What Makes a Better Minibinder for a Proteasome Assembly Chaperone 4-like Protein

The surface covered by the binder consists mostly of strands and loops, with a short helical stretch near the start of the chain. It belongs to a proteasome assembly chaperone 4-like protein from Cecidomyiini, and the sequence used may be just one domain. All structures and outcomes here are computed predictions of the interface, untested by experiment.

Target sequence: MSSVQTESTTLPSSSSNDDATIEKVESHWRGHFFTAEISEELYTFRVLKMNQSLFIYIGQFENEVLDELAMSVPVEDFVSTTIIGTLHGCDSQELAQQFTRRLKKQVFVSCNIPSNNLTRLMLVKRIAEEMKNVPDAF

Starting binder, 90 residues: SDDDETEAWVLVLIPEDADEDDVDDFGVVAFPDPDGDDQTRAVIAAARAFLQMPPGPVRIEGYRVRVRDPDDEAELERANRRVRRYLRRR

The binder's first helix lies against a hydrophobic patch that includes target L48, F55 and L66. Its third strand pairs with the target backbone at T21, E23 and V25, and its second helix sits near target D18, D19 and I22. Every mutation is in the binder. Each trial is built on and compared with the template, meaning the best design so far.

1. R64, in the third strand, shares a backbone hydrogen bond with target E23 and rests against target V25. What does R64->H do? The mutation is predicted to be neutral, and the template stays. Histidine keeps both interactions, which suggests that backbone pairing matters more here than the arginine side chain.

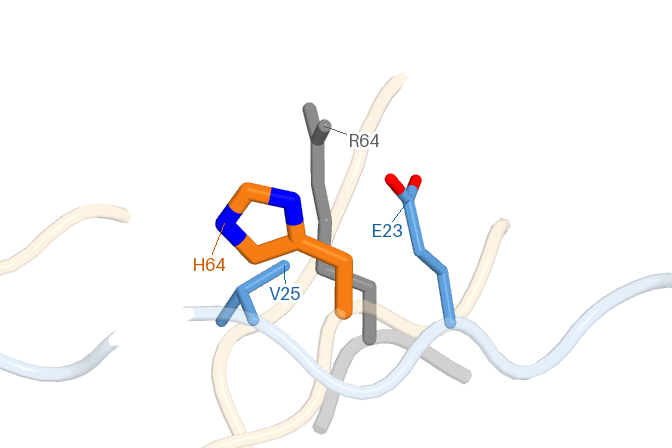
R64->H beside target E23 and V25, with the old side chain in gray, the new one in orange and target residues in blue. These views use one predicted model apiece and draw its polar contacts as dashes; some don't hold up in repeat predictions, and the text doesn't count them.

2. Further along that strand, R66 lies against target T21 and pairs with its backbone. How does R66->H fare? It is expected neither to help nor to hurt, and is not kept. H66 still touches T21 but loses the hydrogen bond, while binder V65 gains contact with target I22, possibly offsetting the loss.

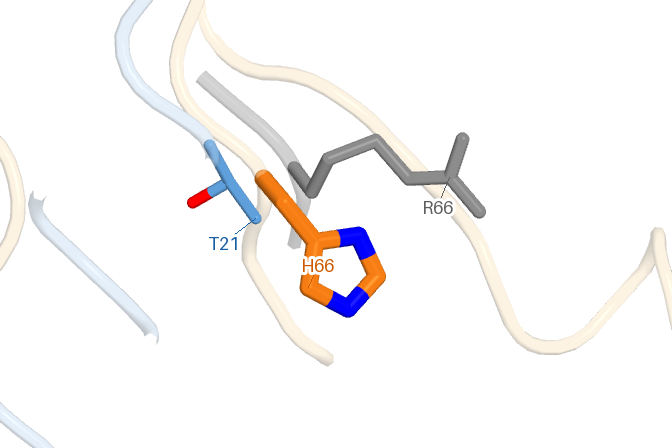
R66->H with target T21.

3. V83, in the second helix, only grazes target I22. What follows from V83->W? The variant is expected to be a weaker binder and is dropped. Tryptophan makes no more contact than valine, and binder R66 loses its backbone bond to target T21. The bulky ring may disturb the neighboring strand.

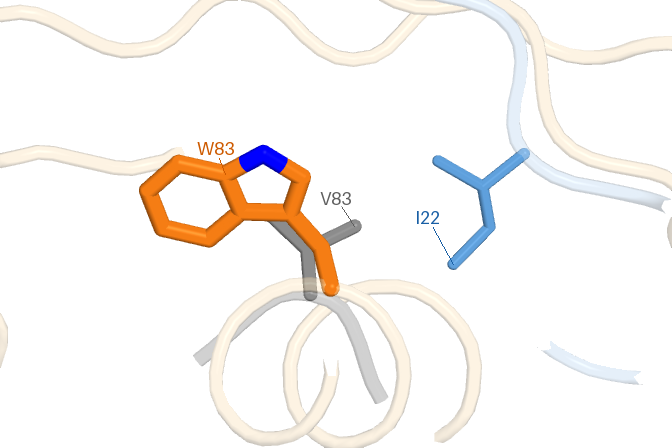
V83->W near target I22.

4. A46, in the first helix, has faint contact with target W29 and L48. What is the effect of A46->E? It is predicted to be deleterious, so alanine stays. Glutamate does reach L48, but probably pays for placing a charge, poorly exposed to water, against a hydrophobic side chain.

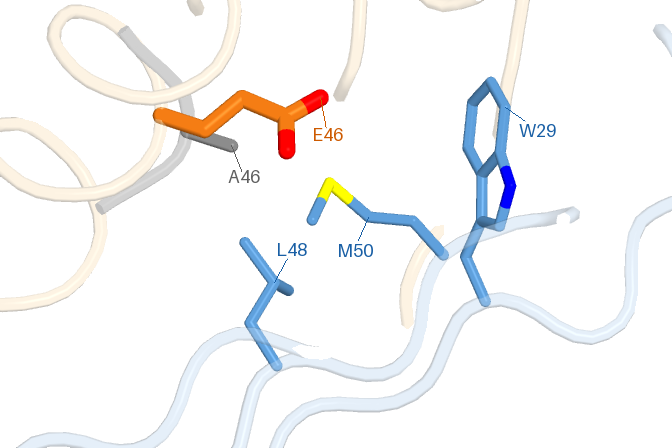
A46->E with target W29, L48 and M50.

5. In the same helix, R48 just brushes target L66. How does R48->F compare? By the model, it is less likely to bind, and it is discarded. Phenylalanine remains at the fringe of L66, and the contacts do not explain the decline.

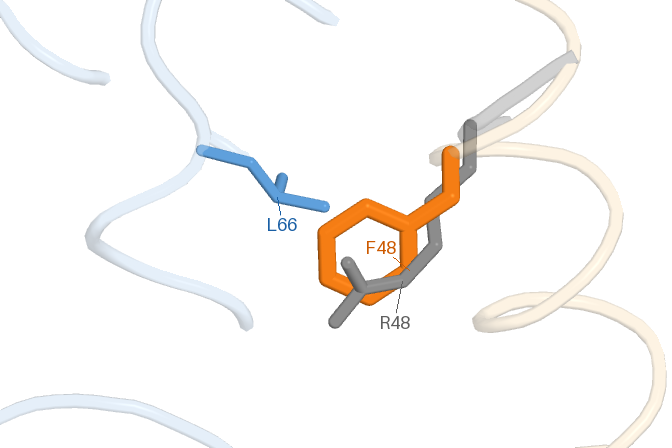
R48->F near target L66.

6. F50, also in the first helix, sits against target G31, R46 and L48, and its backbone hydrogen-bonds to R46. What happens with F50->W? The mutation is predicted to be beneficial and enters the template. Tryptophan keeps those interactions and extends to target H32, F33 and V47. Its broader ring probably covers these strands more fully, outweighing contacts lost by binder L51 and M53.

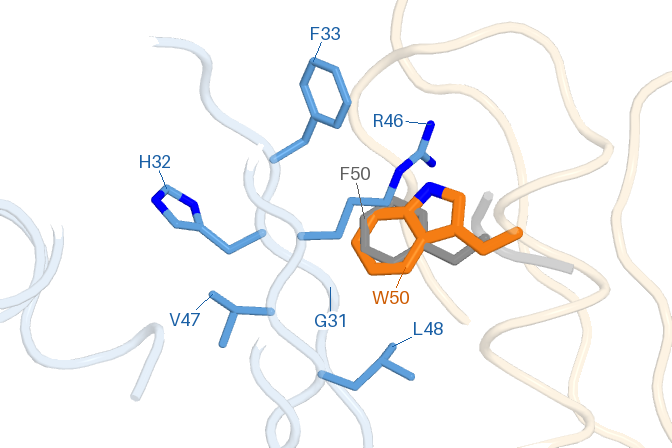
F50->W with target G31, H32, F33, R46, V47 and L48.

7. I60, in the third strand, leans on target W29 and R30. What comes of I60->V? The change is predicted to be harmless but no improvement, so I60 remains. Valine gives up R30 and retains W29, which may be the more important partner.

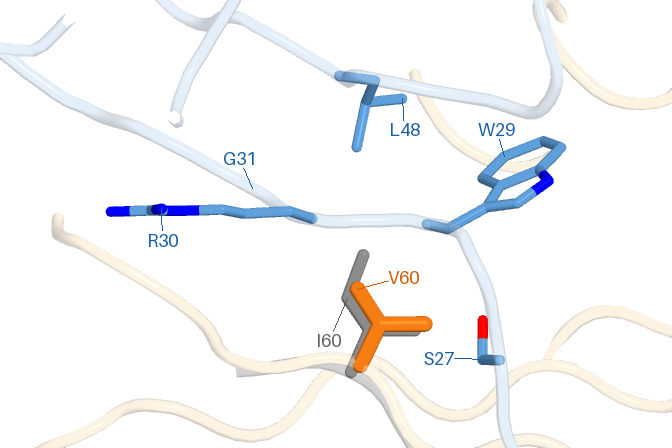
I60->V with target S27, W29, R30, G31 and L48.

8. Y86, in the second helix, lies against target I22. Where does Y86->R leave the design? Predicted binding is about the same, and the template is unchanged. Arginine maintains contact with I22 and adds a hydrogen bond to its backbone, apparently an even exchange for the aromatic ring.

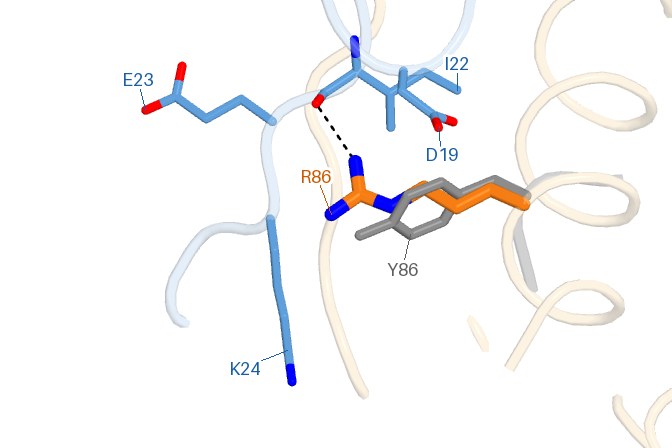
Y86->R with target D19, I22, E23 and K24.

9. L51, in the first helix, nestles among target R46, Y57 and E64. What does the model make of L51->W? It is expected to hurt and is set aside. Tryptophan leaves R46, reaches target V65 and L66, and hydrogen-bonds to the E64 backbone. However, binder W50 loses target F33 and binder I44 loses target I84, so the large ring may unsettle the helix's fit.

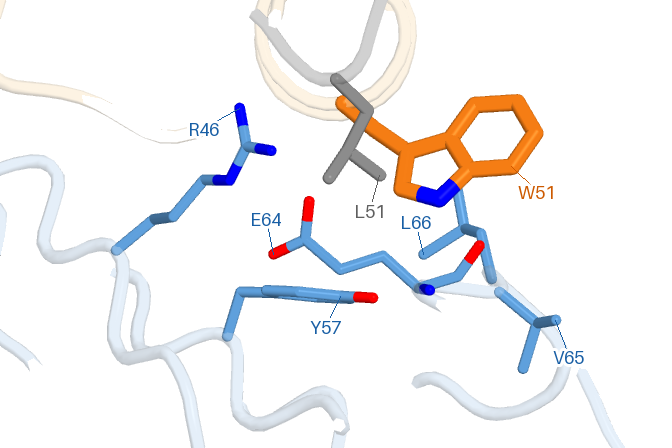
L51->W with target R46, Y57, E64, V65 and L66.

10. E61, in the third strand, touches target K24 and forms a salt bridge with it. What results from E61->R? The reversal is predicted to be neutral and is not adopted. The bridge gives way to neighboring positive charges, so this ion pair seems to contribute little, perhaps because water screens it.

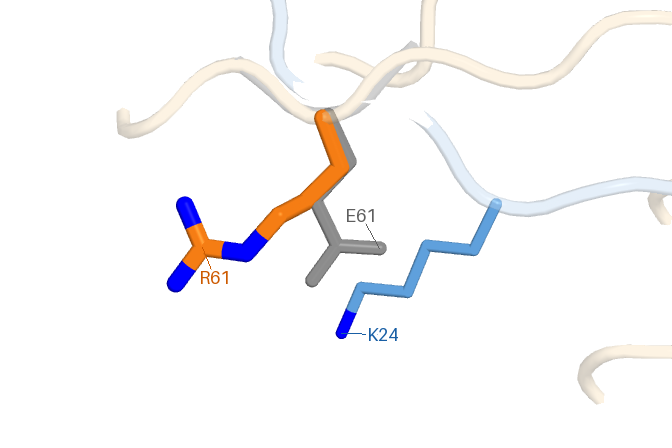
E61->R beside target K24.

11. L51 contacts target R46, Y57 and E64, E61 bridges to target K24, and R64 meets target E23 and V25. How do L51->R, E61->R and R64->Q fare together? The combination is expected to be a much weaker binder and is rejected. R51 abandons its old partners for target V65 and L66, R61 sits near the like charge of K24, and Q64 preserves the strand contacts. Since E61->R alone was predicted to be neutral, the charge at the hydrophobic 51 site is the likeliest cause, though it is not isolated.

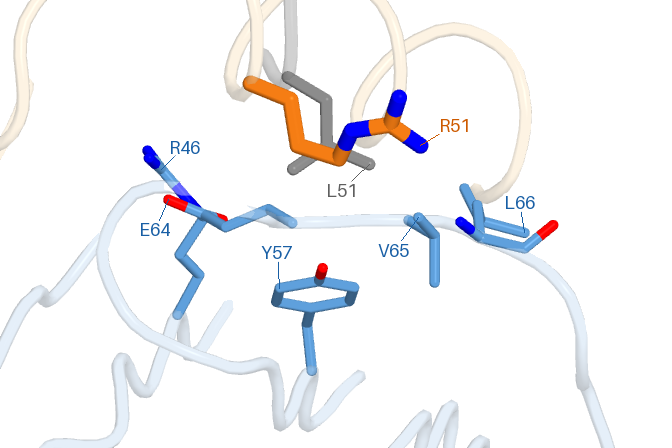
L51->R with target R46, Y57, E64, V65 and L66.

12. P55, in a binder loop, lightly touches target F33 and R46. What does P55->D bring? It is predicted to be harmful, and proline stays. Aspartate contacts F33 and forms a salt bridge with R46, but lies near negatively charged target E64. Binder W50 also loses F33 and its bond to R46. Repulsion and a looser loop may outweigh the new bridge.

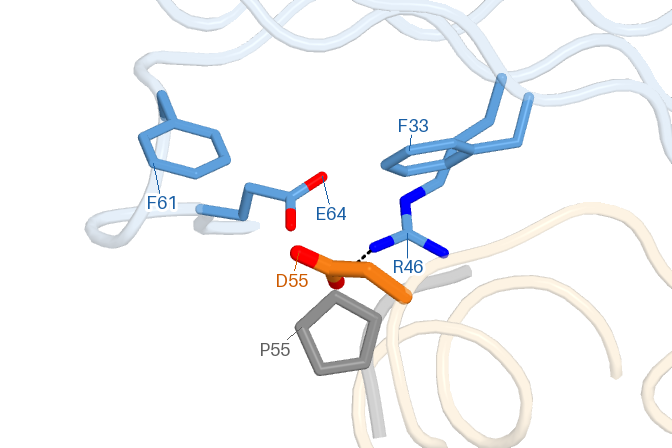
P55->D with target F33, R46, F61 and E64.

13. In the current template, V83 rests on target I22. How does V83->E turn out? No real change in binding is predicted, and valine is retained. Glutamate hardly reaches I22, suggesting that this contact is dispensable and that the earlier difficulty with tryptophan was bulk.

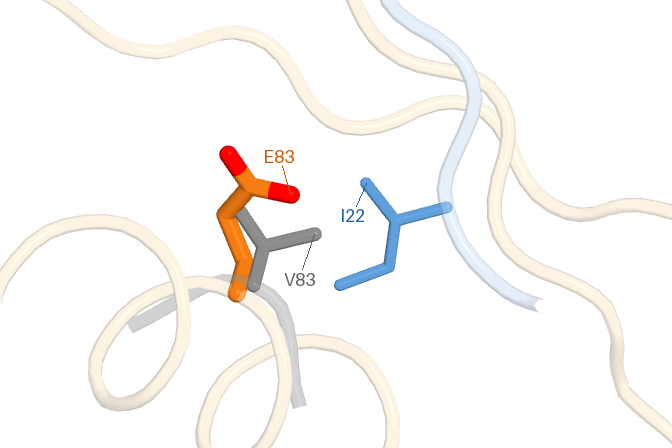
V83->E near target I22.

14. In the first helix, T40 contacts target I83 and F108, and A46 contacts target W29, while V58 in the third strand skims target G31. What do T40->I, A46->L and V58->I do together? The set is predicted to be neutral and is not carried forward. I40 adds target M71, L46 adds target L48, and I58 settles against G31. More hydrophobic contact evidently need not improve the prediction, although individual effects could cancel.

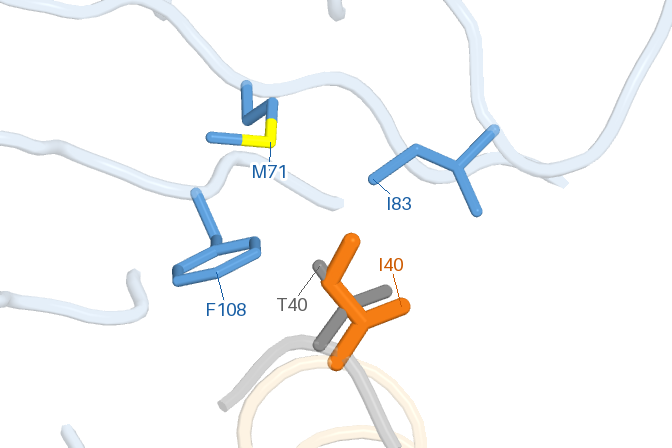
T40->I with target M71, I83 and F108.

15. G62, in the third strand, pairs with the backbone of target V25. In the second helix, N80 has no lasting target contact and Y86 touches target I22. What is the effect of G62->M, N80->A and Y86->R? This variant is more likely to bind, by the model, and becomes the template. M62 keeps the pairing and lays its side chain against V25 and target W29. A80 stays clear of the target, and R86 touches I22 and bonds to its backbone. Y86->R alone was predicted to be neutral, so methionine filling empty space is a plausible cause, but alanine could also stabilize the helix, and neither is tested alone.

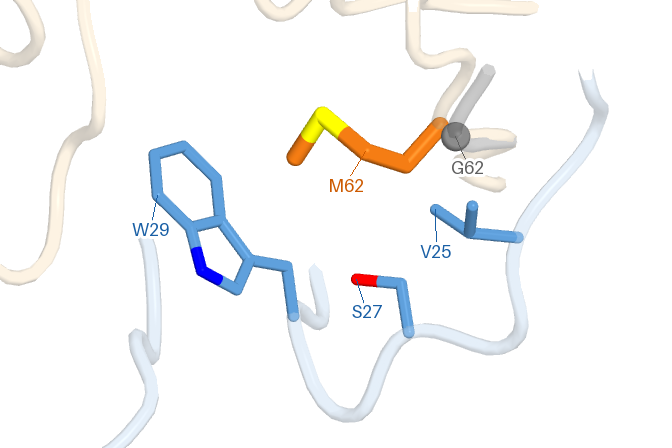
G62->M with target V25, S27 and W29.

16. Q39, in the first helix, hydrogen-bonds to target S53 and touches target F108. I60 contacts target W29 and R30, and V83 contacts target I22. What follows from Q39->L, I60->T and V83->A? Together they are expected to make little difference, so the template stands. L39 keeps only F108, and A83 draws back from I22. T60 stays against W29 and hydrogen-bonds to its backbone and to target S27, perhaps compensating for the losses.

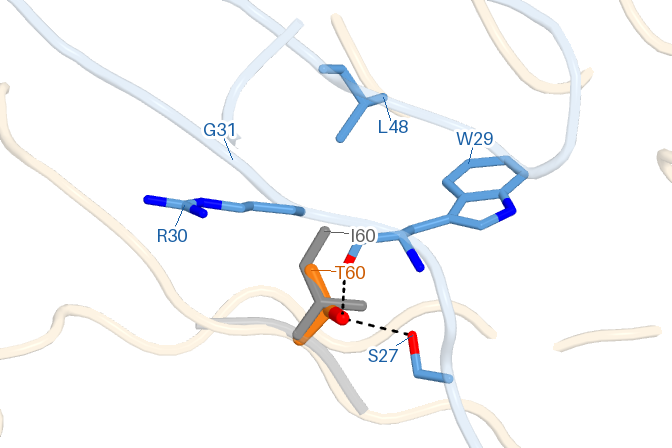
I60->T with target S27, W29, R30, G31 and L48.

17. A46 grazes target L48, V58 grazes target G31, and R86 touches and hydrogen-bonds to target I22. How do A46->L, V58->E and R86->Y compare? They are predicted to be deleterious as a group and are dropped. L46 contacts L48 and target F55, E58 bridges to target R46, and Y86 lies against I22 and target D19. Binder W50 shifts toward target F55 and Y57, losing G31, H32 and its bond to R46. That displacement may explain the result, but no single mutation can be blamed.

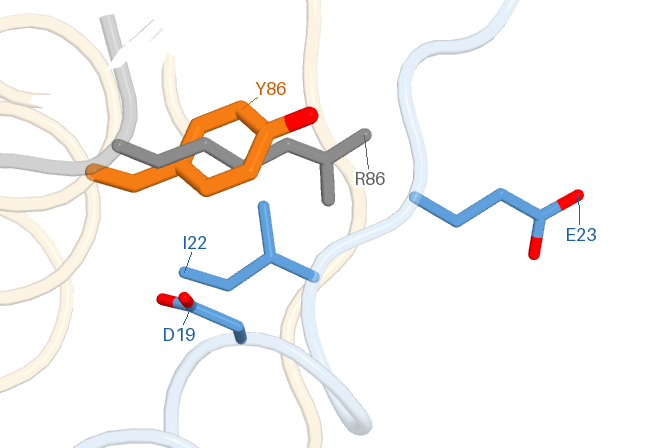
R86->Y with target D19, I22 and E23.

18. I44, in the first helix, sits against target L69 and I84. What happens with I44->W? The mutation is predicted to be harmless, without a gain, and isoleucine stays. Tryptophan keeps L69 and trades I84 for target L66, apparently exchanging one hydrophobic contact for a comparable one.

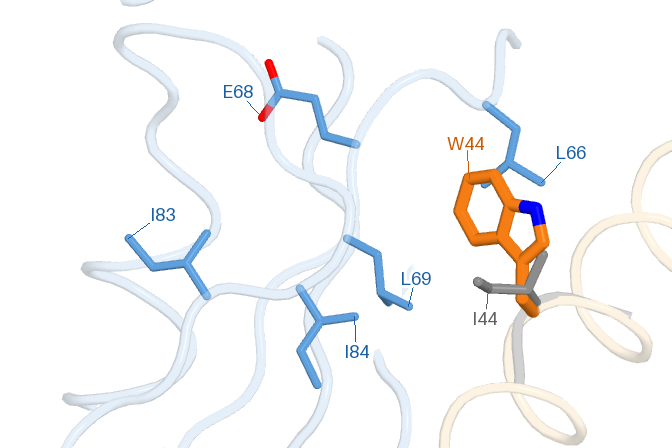
I44->W with target L66, E68, L69, I83 and I84.

19. L51 contacts target R46, Y57, E64 and L66, R66 pairs with target T21, and the terminal R90 lies near the like charge of target K24. What comes of L51->A, R66->E and R90->H? The trio is expected to hurt and is not kept. E66 preserves the T21 interactions, H90 has no stable contact, and A51 only brushes E64. The space vacated by leucine is the likeliest cause, though the mutations are not separated.

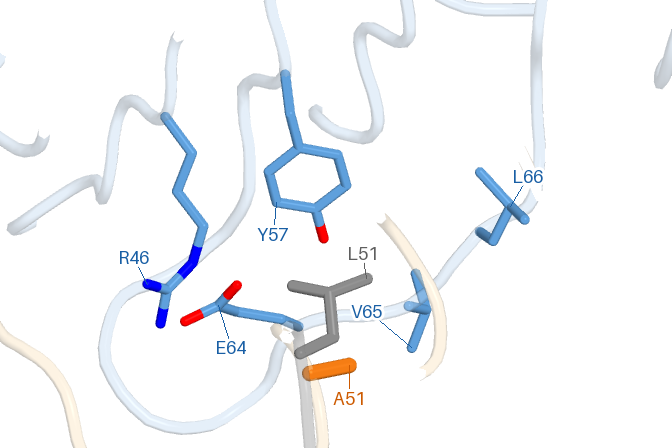
L51->A with target R46, Y57, E64, V65 and L66.

The best design is the one from trial 15, carrying F50->W, G62->M, N80->A and Y86->R. It is expected to be a much stronger binder than the start, and its interface is predicted with confidence.

Final sequence: SDDDETEAWVLVLIPEDADEDDVDDFGVVAFPDPDGDDQTRAVIAAARAWLQMPPGPVRIEMYRVRVRDPDDEAELERAARRVRRRLRRR

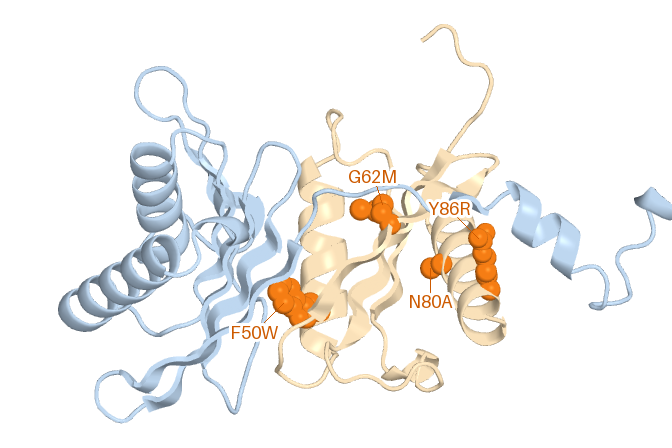
The final complex, with the target in pale blue, the binder in pale orange and side chains that differ from the start as orange spheres.

The predictions favor a hydrophobic first helix, with binder V43, I44 and A47 covering target M50, F55, L66, L69, I84 and F108. The clearest preferences are a broad tryptophan at binder 50, against target G31, H32, R46 and V47, and a medium-sized leucine at 51, against target R46, Y57, E64 and L66. Every design with a larger, smaller or charged residue at 51 is predicted to be weaker.

They also favor a third strand that pairs with the backbone of target T21, E23 and V25, with binder I60 and, less certainly, M62 covering target W29. Binder positions 61, 64 and 86 tolerate the single substitutions tried. The changes to avoid, by the model, are glutamate at 46, phenylalanine at 48, aspartate at 55, tryptophan at 83, and added contacts that come at the cost of the fit around W50.